Interviewer: The target is an Hpt domain protein from unclassified Methyloversatilis: MPPDSDIAANPVIDAVRIDDLRALLGDALDDILRTWLEDAPAGLAAARRAGQAGEPDALIKAIHGVKGSAGNVGAIELSEVSGVLERRLKRADPALDLDAELTRLDTCYTRAACHIRTLIRS

The starting antibody Fv, with heavy (HC) and light (LC) chains each numbered sequentially, is: VH: QVQLVQSGAEVKKPGASVKVSCKGSGYTFTFSSMHWVRQAPGQRLEWIGEILPDDGETKYNQKFKGRVTLTVDISASTAYMELSSLRSEDTAVYYCARFIYDYRYGGYFDIWGQGTLVTVSS VL: DVVMTQSPLSLPVTPGEPASISCRSSQSLLRKNGTYSLNWYLQKPGQSPQLLIYGASKRFSGVPDRFSGSGSGTDFTLKISRVEAEDVGVYYCMQHLESPATFGQGTKVEIK

A model of the two together, with the target as the first chain:
């Protein structure tokens, strides 16, 4: 049985991306990470509101935004799961359970937020 | 205002090919799949296929597989349908339509192009 | 392919009177979540199709409330409570549960 180390090695966060951002931005990265932590829940809430209101274009737009912003800060798990959801929505996947998928995104955000808070120096 | 604007009418001989364009405006072109539907004189609407502009993935009605090719130009927000080896039976109005997926109630075509008449005659 | 069958194929009406169009599918259009993948489109003379009803019963934005859809399983109905002159055209049901998407034959509604 292969060791679990490769799967657990930062699947929530892209450590190389974070290190590159820190090298480029220095202490300014902390403000970018804080802004993301504050803004991402609003994006997820917007997706939930659009789904409840039956507004498919707004739903896809909100999910696309979550995917992009998560990718930018290295929250790769949230970004990838958001991307899969976006494609299922565009393709009219009949097996899609939107409430379950949005809950999965909330869980991904919580994991990413916990990790990102440990990276902020100030 | 969401619009789909198609290229003009075409007259073709049997055995030729035709390429119909459909330019989308007023929405994010990569967020929705583009579908093609035709209507021969006095006949019902007939689905031809779909393309997702984001990755170029296509699905075709098996009736047309081998003769139809769907493509997109993302930078021009334009979809194309090319139909080859034309027969008199291919005389029809060809429509593009934007597909919207509502996770609660399924998918639908909310905006249609104005239609392109393709006439195949000797 | 799912076969969609409409009746009647021709429906002459007097303005102000109700109209009813039936659509049957060769197999159930039930989605896993309990809704039905059935749409109604209107093609007015010289125009492209336009969406009226989706999910069997949900009225699309801007569609007058005189249009209503109902049905379940394989049997669906579009009703117009009081037909107006602008309602003339060909009405199509469509399913998008199974590929390829398929349409009914159309019902031509016209003023007699």
């Amino acid at each position: 049985m292969p060791p679990d180390s490769d799967i657990a090695a930062n699947p929530v966060i892209d450590a190389v991306r974070i290190d590159d951002l820190r090298a480029l931005l220095g202490d300014a990265l902390d403000d970018i990470l804080r802004t993301w932590l504050e803004d991402a829940p609003a994006g997820l809430a917007a997706a939930r509101r659009a789904g409840q209101a039956g507004e498919p274009d707004a739903l896809i737009k909100a999910i696309h935004g979550v995917k992009g912003s998560a990718g930018n800060v290295g929250a790769i798990e949230l970004s990838e799961v958001s991307g899969v959801l976006e494609r299922r929505l565009k393709r009219a996947d009949p097996a899609l359970d939107l409430d379950a998928e949005l809950t999965r995104l909330d869980t991904c955000y919580t994991r990413a937020a916990c990790h990102i808070r440990t990276l902020i120096r100030s | 205002q969401v619009q789909l604007v198609q290229s003009g009418a075409e007259v073709k001989k049997p055995g030729a090919s035709v390429k119909v364009s459909c330019k989308g405006s007023g929405y994010t072109f990569t967020f929705s799949s583009m579908h093609w539907v035709r209507q021969a004189p006095g006949q019902r609407l007939e689905w031809i296929g779909e393309i997702l502009p984001d990755d170029g993935e296509t699905k075709y009605n098996q009736k047309f597989k081998g003769r139809v090719t769907l493509t997109v130009d993302i930078s021009a927000s334009t979809a194309y349908m090319e139909l080859s080896s034309l027969r008199s039976e291919d005389t029809a109005v060809y429509y593009c339509a934007r597909f919207i997926y509502d996770y609660r109630y399924g998918g639908y075509f909310d905006i249609w192009g104005q239609g392109t008449l393709v006439t195949v005659s000797s | 392919d799912v076969v969609m069958t409409q009746s009647p194929l021709s429906l002459p009406v007097t303005p102000g009177e109700p109209a009813s169009i039936s659509c049957r599918s060769s197999q159930s259009l039930l989605r896993k979540n309990g809704t039905y993948s059935l749409n109604w489109y209107l093609q007015k003379p010289g125009q492209s199709p336009q969406l009226l009803i989706y999910g069997a019963s949900k009225r699309f934005s801007g569609v007058p409330d005189r249009f209503s859809g109902s049905g379940s399983g394989t049997d669906f109905t579009l009703k117009i409570s009081r037909v107006e002159a602008e309602d003339v055209g060909v009405y199509y049901c469509m399913q998008h549960l199974e590929s390829p998407a398929t349409f009914g034959q159309g019902t031509k509604v016209e003023i007699k």

Nothing here is measured; all structures and binding effects are model predictions.

For the first step, what verdict would you give HC D54Q with HC Y103F?

Designer: Very unfavourable; predicted binding drops sharply. HC D54 forms a salt bridge with target K90, and HC Y103 rests against target G51 and L98. The variant loses a charge and a hydroxyl and cannot be placed reliably on the target. Either loss could be responsible.

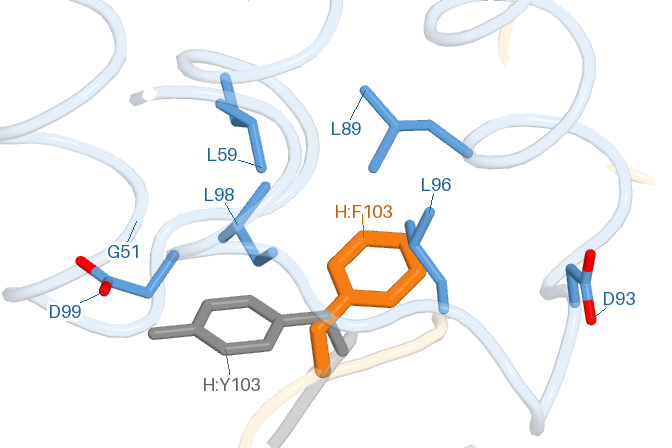
HC Y103F near target G51, L96 and L98, with the old side chain gray, the new orange and target residues blue. In every panel, a dashed line is a polar contact in that particular model; only those that persist from model to model count as bonds in the text.

Interviewer: Which better describes HC F31H, D54Y and R98T together: stronger than the incumbent, or weaker?

Designer: Far weaker, by prediction. HC F31 lies across target I60, K61, H64 and K90, while HC R98 only grazes target D57. No dependable structure emerges, but a more polar ring at HC 31 and the missing acid at HC 54 are plausible costs.

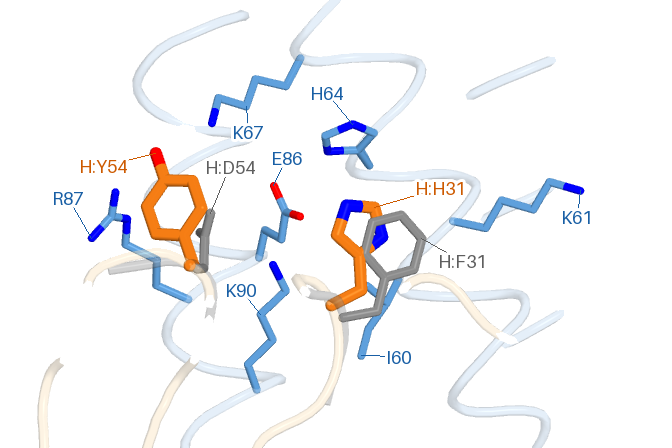
HC F31H and D54Y, overlaid on the earlier pose, near target I60, K61, H64 and K90.

Interviewer: Are HC F31T, E57D and I100T a help, a hindrance, or neither?

Designer: A large predicted hindrance. Threonines replace the HC F31 ring and the isoleucine touching target P56, while aspartate shortens the acid reaching target R91. Less hydrophobic surface and less reach may both matter, though the variant's placement is uncertain.

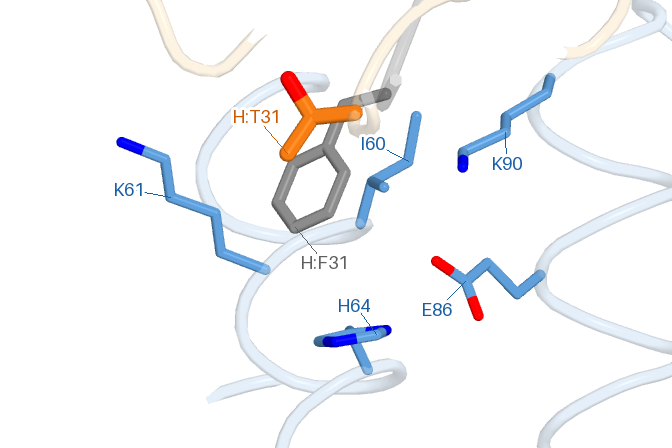
HC F31T near target I60, K61 and H64.

Interviewer: With HC D54F, F99E and I100P, would you call the result stronger or weaker?

Designer: Much weaker in the model, with no trustworthy pose. The acid facing target K90 disappears, a charge replaces the ring against target A92, and proline may distort the loop beside target P56. The starting design remains the incumbent.

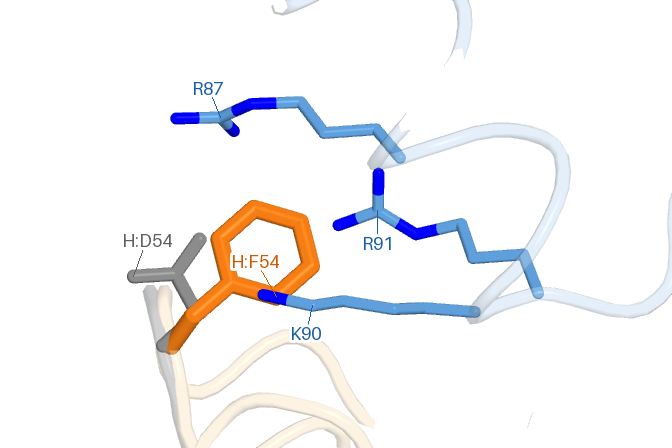
HC D54F, overlaid on the earlier pose, near target R87, K90 and R91.

Interviewer: What is the net effect of HC L52D with LC R31Y?

Designer: A net gain in predicted binding, so both carry forward. Where leucine simply leans on target K90 and R91, HC D52 forms salt bridges with both. LC R31 has no steady partner, whereas tyrosine meets target P94. An acid suits basic neighbours and aromatic rings sit well on proline, so either could help. Elsewhere, LC K32 gains a hydrogen bond to the target L96 backbone, though HC D54 now lies near the like-charged target E86.

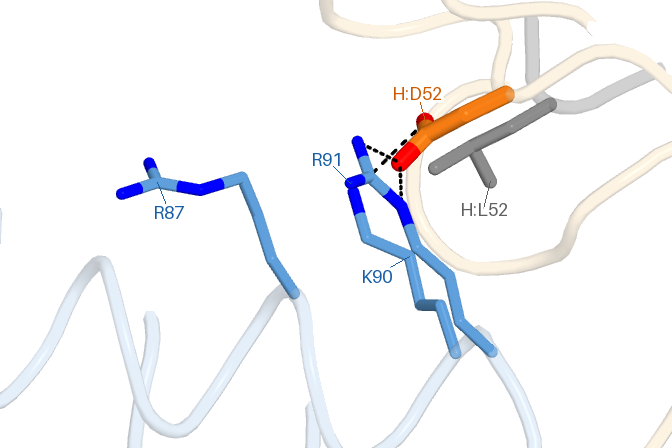
HC L52D near target R87, K90 and R91.

Interviewer: Would HC F99W with R104P make a stronger or weaker candidate?

Designer: Far weaker, the prediction suggests. HC F99 sits against target A92, and HC R104 just brushes target G54. Tryptophan may be too bulky, or proline may bend the loop badly; without a credible complex, I cannot separate them.

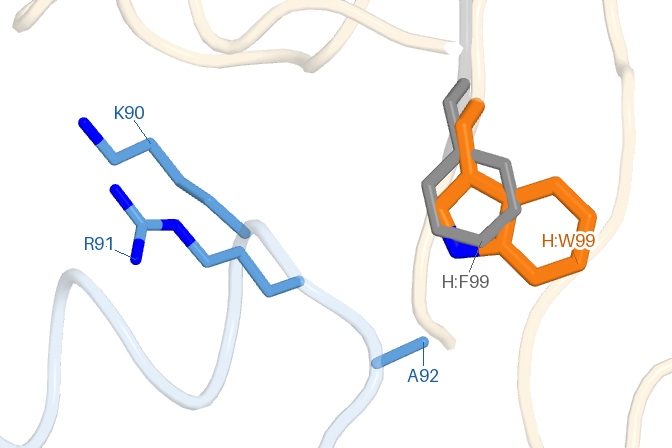
HC F99W near target K90, R91 and A92.

Interviewer: What is your verdict on HC F31Y and G107P with LC E98G?

Designer: Favourable; modelled binding goes up, making this the incumbent. HC Y31 keeps the ring's contacts with target I60, K61 and H64. HC P107 reaches target A92, which glycine does not, and may stiffen the loop. LC 98 has no steady contact either way. HC Y103 gains a hydrogen bond to the target L96 backbone and HC F99 now touches target R91. However, that arginine loses its salt bridges to HC D52 and D55 and has the positive HC K59 nearby. No single substitution can take the credit.

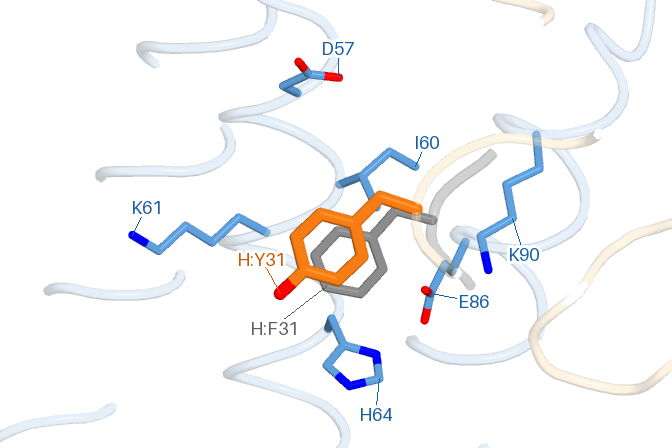
HC F31Y near target I60, K61 and H64.

Interviewer: Is the HC Y101F and Y103W variant better described as stronger or weaker?

Designer: Weaker, as computed. HC F101 still touches target L89 and A92. HC W103 spreads over more surface, including target G51, P56 and L59, but gives up tyrosine's hydrogen bonds to the backbone of target L96 and L98. HC R104 also lets go of target A53. I infer that these backbone bonds are worth more than broader packing.

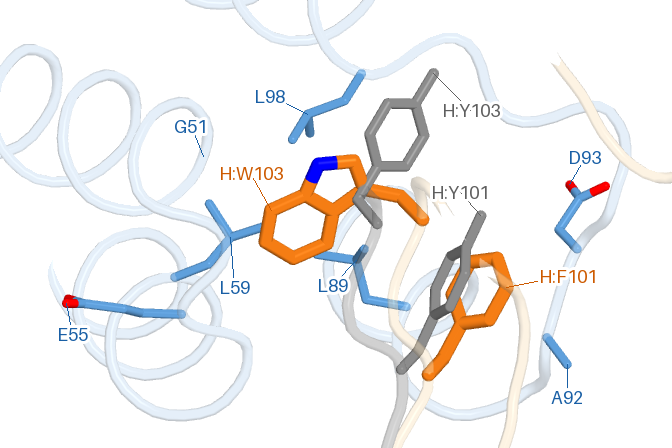
HC Y103W and Y101F near target G51, L59, L89, A92 and L98.

Interviewer: Do HC S32R, D52S and F99L help or hinder?

Designer: They are expected to hinder greatly. Serine cannot keep the HC D52 salt bridge to target K90, and leucine removes the ring lying along target K90, R91 and A92. Arginine adds bulk where HC S32 skims target D57. The new contacts are too uncertain to describe.

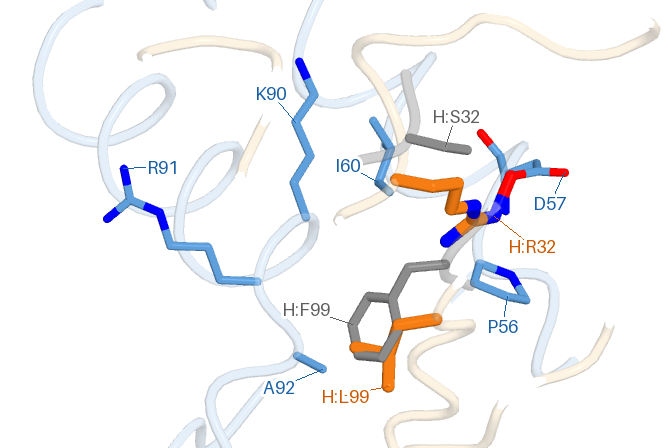
HC F99L and S32R near target D57, K90, R91 and A92.

Interviewer: If HC T30W, S33W and R98L were made, would binding be stronger or weaker?

Designer: Much weaker, by prediction, with no reliable arrangement. The HC T30 backbone hydrogen-bonds to target K90, and HC S33 bonds to that lysine's backbone, so tryptophans may crowd a close fit. HC R98 has no steady target contact but could support its own loop.

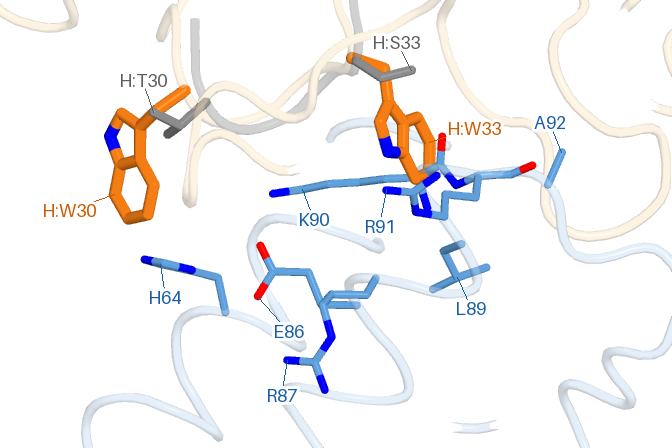
HC T30W and S33W, overlaid on the earlier pose, near target H64, E86 and K90.

Interviewer: What is the net effect of HC Y31K and R98E with LC Y31F?

Designer: A large net loss in computed binding. HC K31 forms a salt bridge with target D57 but abandons target I60, K61 and H64. LC F31 keeps target P94 but loses the packing and backbone hydrogen bond at target A92. HC 98 still lacks a steady partner. The new charge pair apparently cannot offset the other changes.

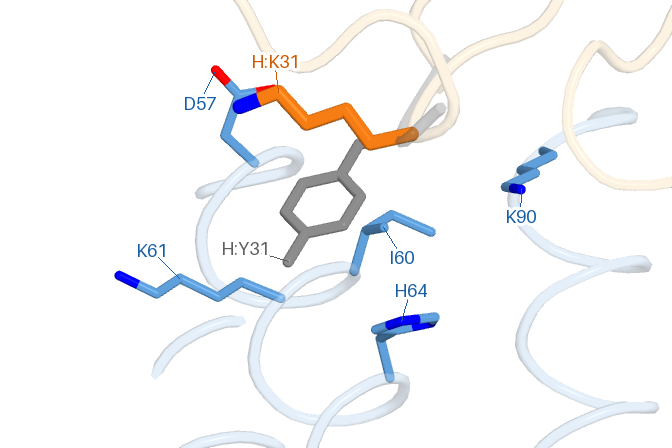
HC Y31K near target D57, I60, K61 and H64.

Interviewer: Would LC K32R with S99D be a stronger or weaker candidate?

Designer: Far weaker, it seems from the model. LC K32 bonds backbone to backbone with target P94 and touches target A95; arginine bonds to the target L96 backbone instead. LC 99 makes no lasting contact in either form. HC R104 also loses target A53 and G54, which may contribute, though the contacts hardly explain so large a drop.

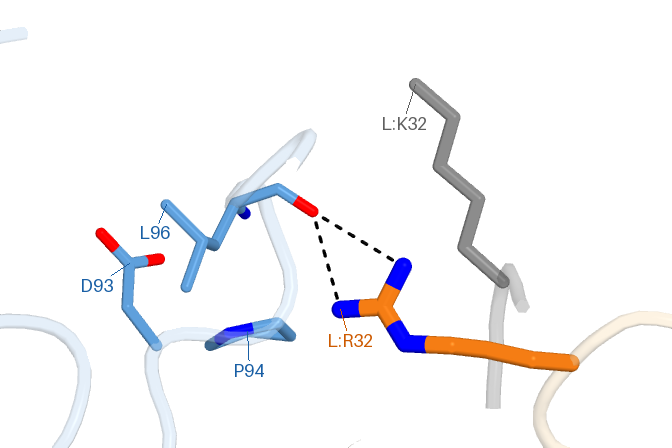
LC K32R, with the old binder overlaid on the new pose, near target D93, P94 and L96.

Interviewer: What verdict would you give HC D52W and R104Y with LC K32F?

Designer: Unfavourable; predicted binding falls steeply, and no convincing pose remains. Aromatics replace the acid paired with target K90, the arginine bonded to the target A53 backbone and the lysine beside target A95. Lost polar contacts and crowding are both possible causes.

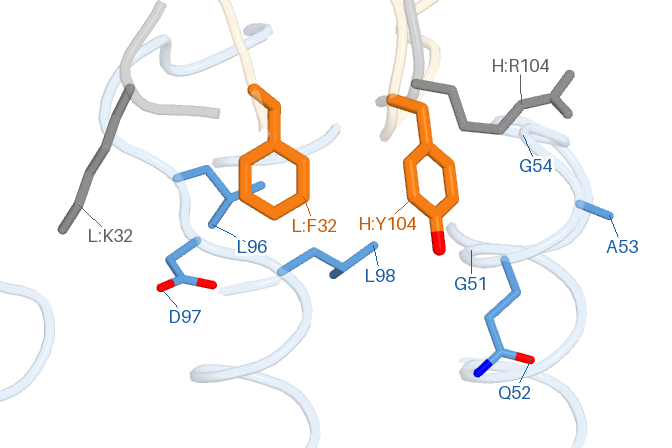
HC R104Y and LC K32F near target A53, G54 and L96.

Interviewer: Are HC S32A and K59I with LC L97M a help, a hindrance, or neither?

Designer: A help, as modelled, and all join the incumbent. HC K59 holds a positive charge near target R91, whereas isoleucine nestles against it, plausibly trading repulsion for packing. That effect is not isolated, however. HC A32 loses serine's faint touch on target D57, and LC M97 grazes target P94 as leucine does. Elsewhere, LC H96 gains target A92, while HC Y31 loses target H64 and HC F99 loses target K90.

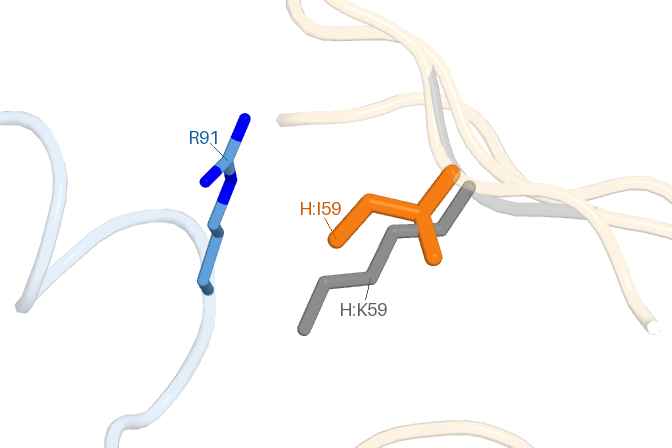
HC K59I beside target R91.

Interviewer: With HC I59K, F99R and I100T, would you call the result stronger or weaker?

Designer: Much weaker; the prediction for this step yields no dependable complex. Positive charges replace two hydrophobic side chains touching target R91, probably repelling it, and threonine offers target P56 less nonpolar surface.

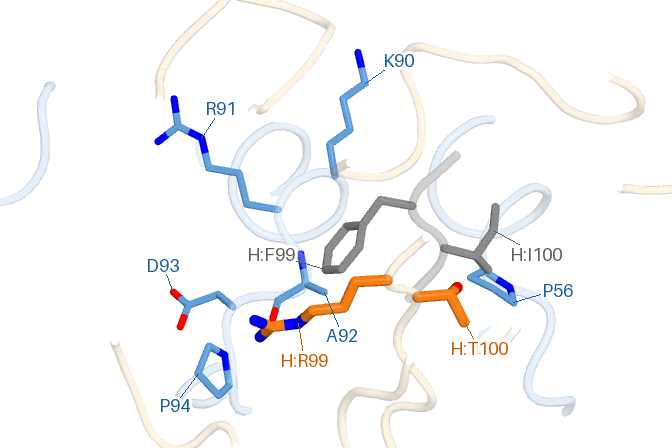
HC F99R and I100T near target P56, R91 and A92.

Interviewer: Which design comes out best overall?

Designer: The one carrying HC F31Y, S32A, L52D, K59I and G107P with LC R31Y, L97M and E98G. It is predicted to bind far better than the start, with a confidently modelled interface: VH: QVQLVQSGAEVKKPGASVKVSCKGSGYTFTYASMHWVRQAPGQRLEWIGEIDPDDGETIYNQKFKGRVTLTVDISASTAYMELSSLRSEDTAVYYCARFIYDYRYGPYFDIWGQGTLVTVSS VL: DVVMTQSPLSLPVTPGEPASISCRSSQSLLYKNGTYSLNWYLQKPGQSPQLLIYGASKRFSGVPDRFSGSGSGTDFTLKISRVEAEDVGVYYCMQHMGSPATFGQGTKVEIK

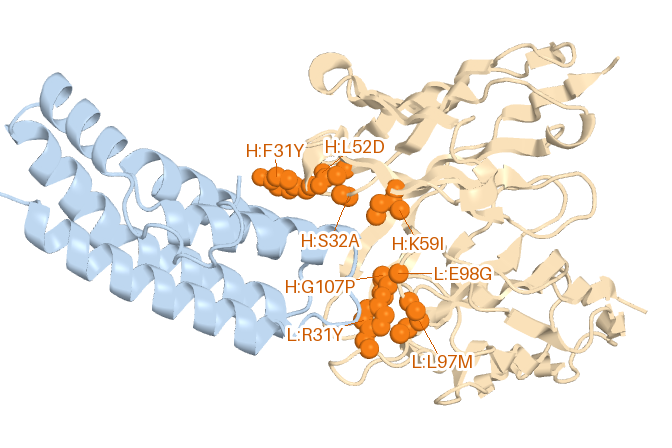
The whole final complex, with the target pale blue, the binder pale orange and side chains that differ from the start as orange spheres.

Interviewer: What does this target want from a binder?

Designer: The predictions favour acids at HC 52, 54 and 55 facing target K90 and R87, with small residues at HC 30 and 33. They favour hydrophobic packing around target L89, R91 and A92 from HC I59, F99, Y101 and P107, and on target P56 from HC I100. Tyrosine suits HC 31 against target I60 and K61. At HC 103 and LC 31, it both packs and bonds to the target backbone, as HC R104 and LC K32 also do.

The predictions disfavour variants that strip the acids facing target K90, crowd that lysine, replace HC F99 or trade backbone hydrogen bonds for bulk. Since every step combines substitutions, each preference at a single position remains an inference.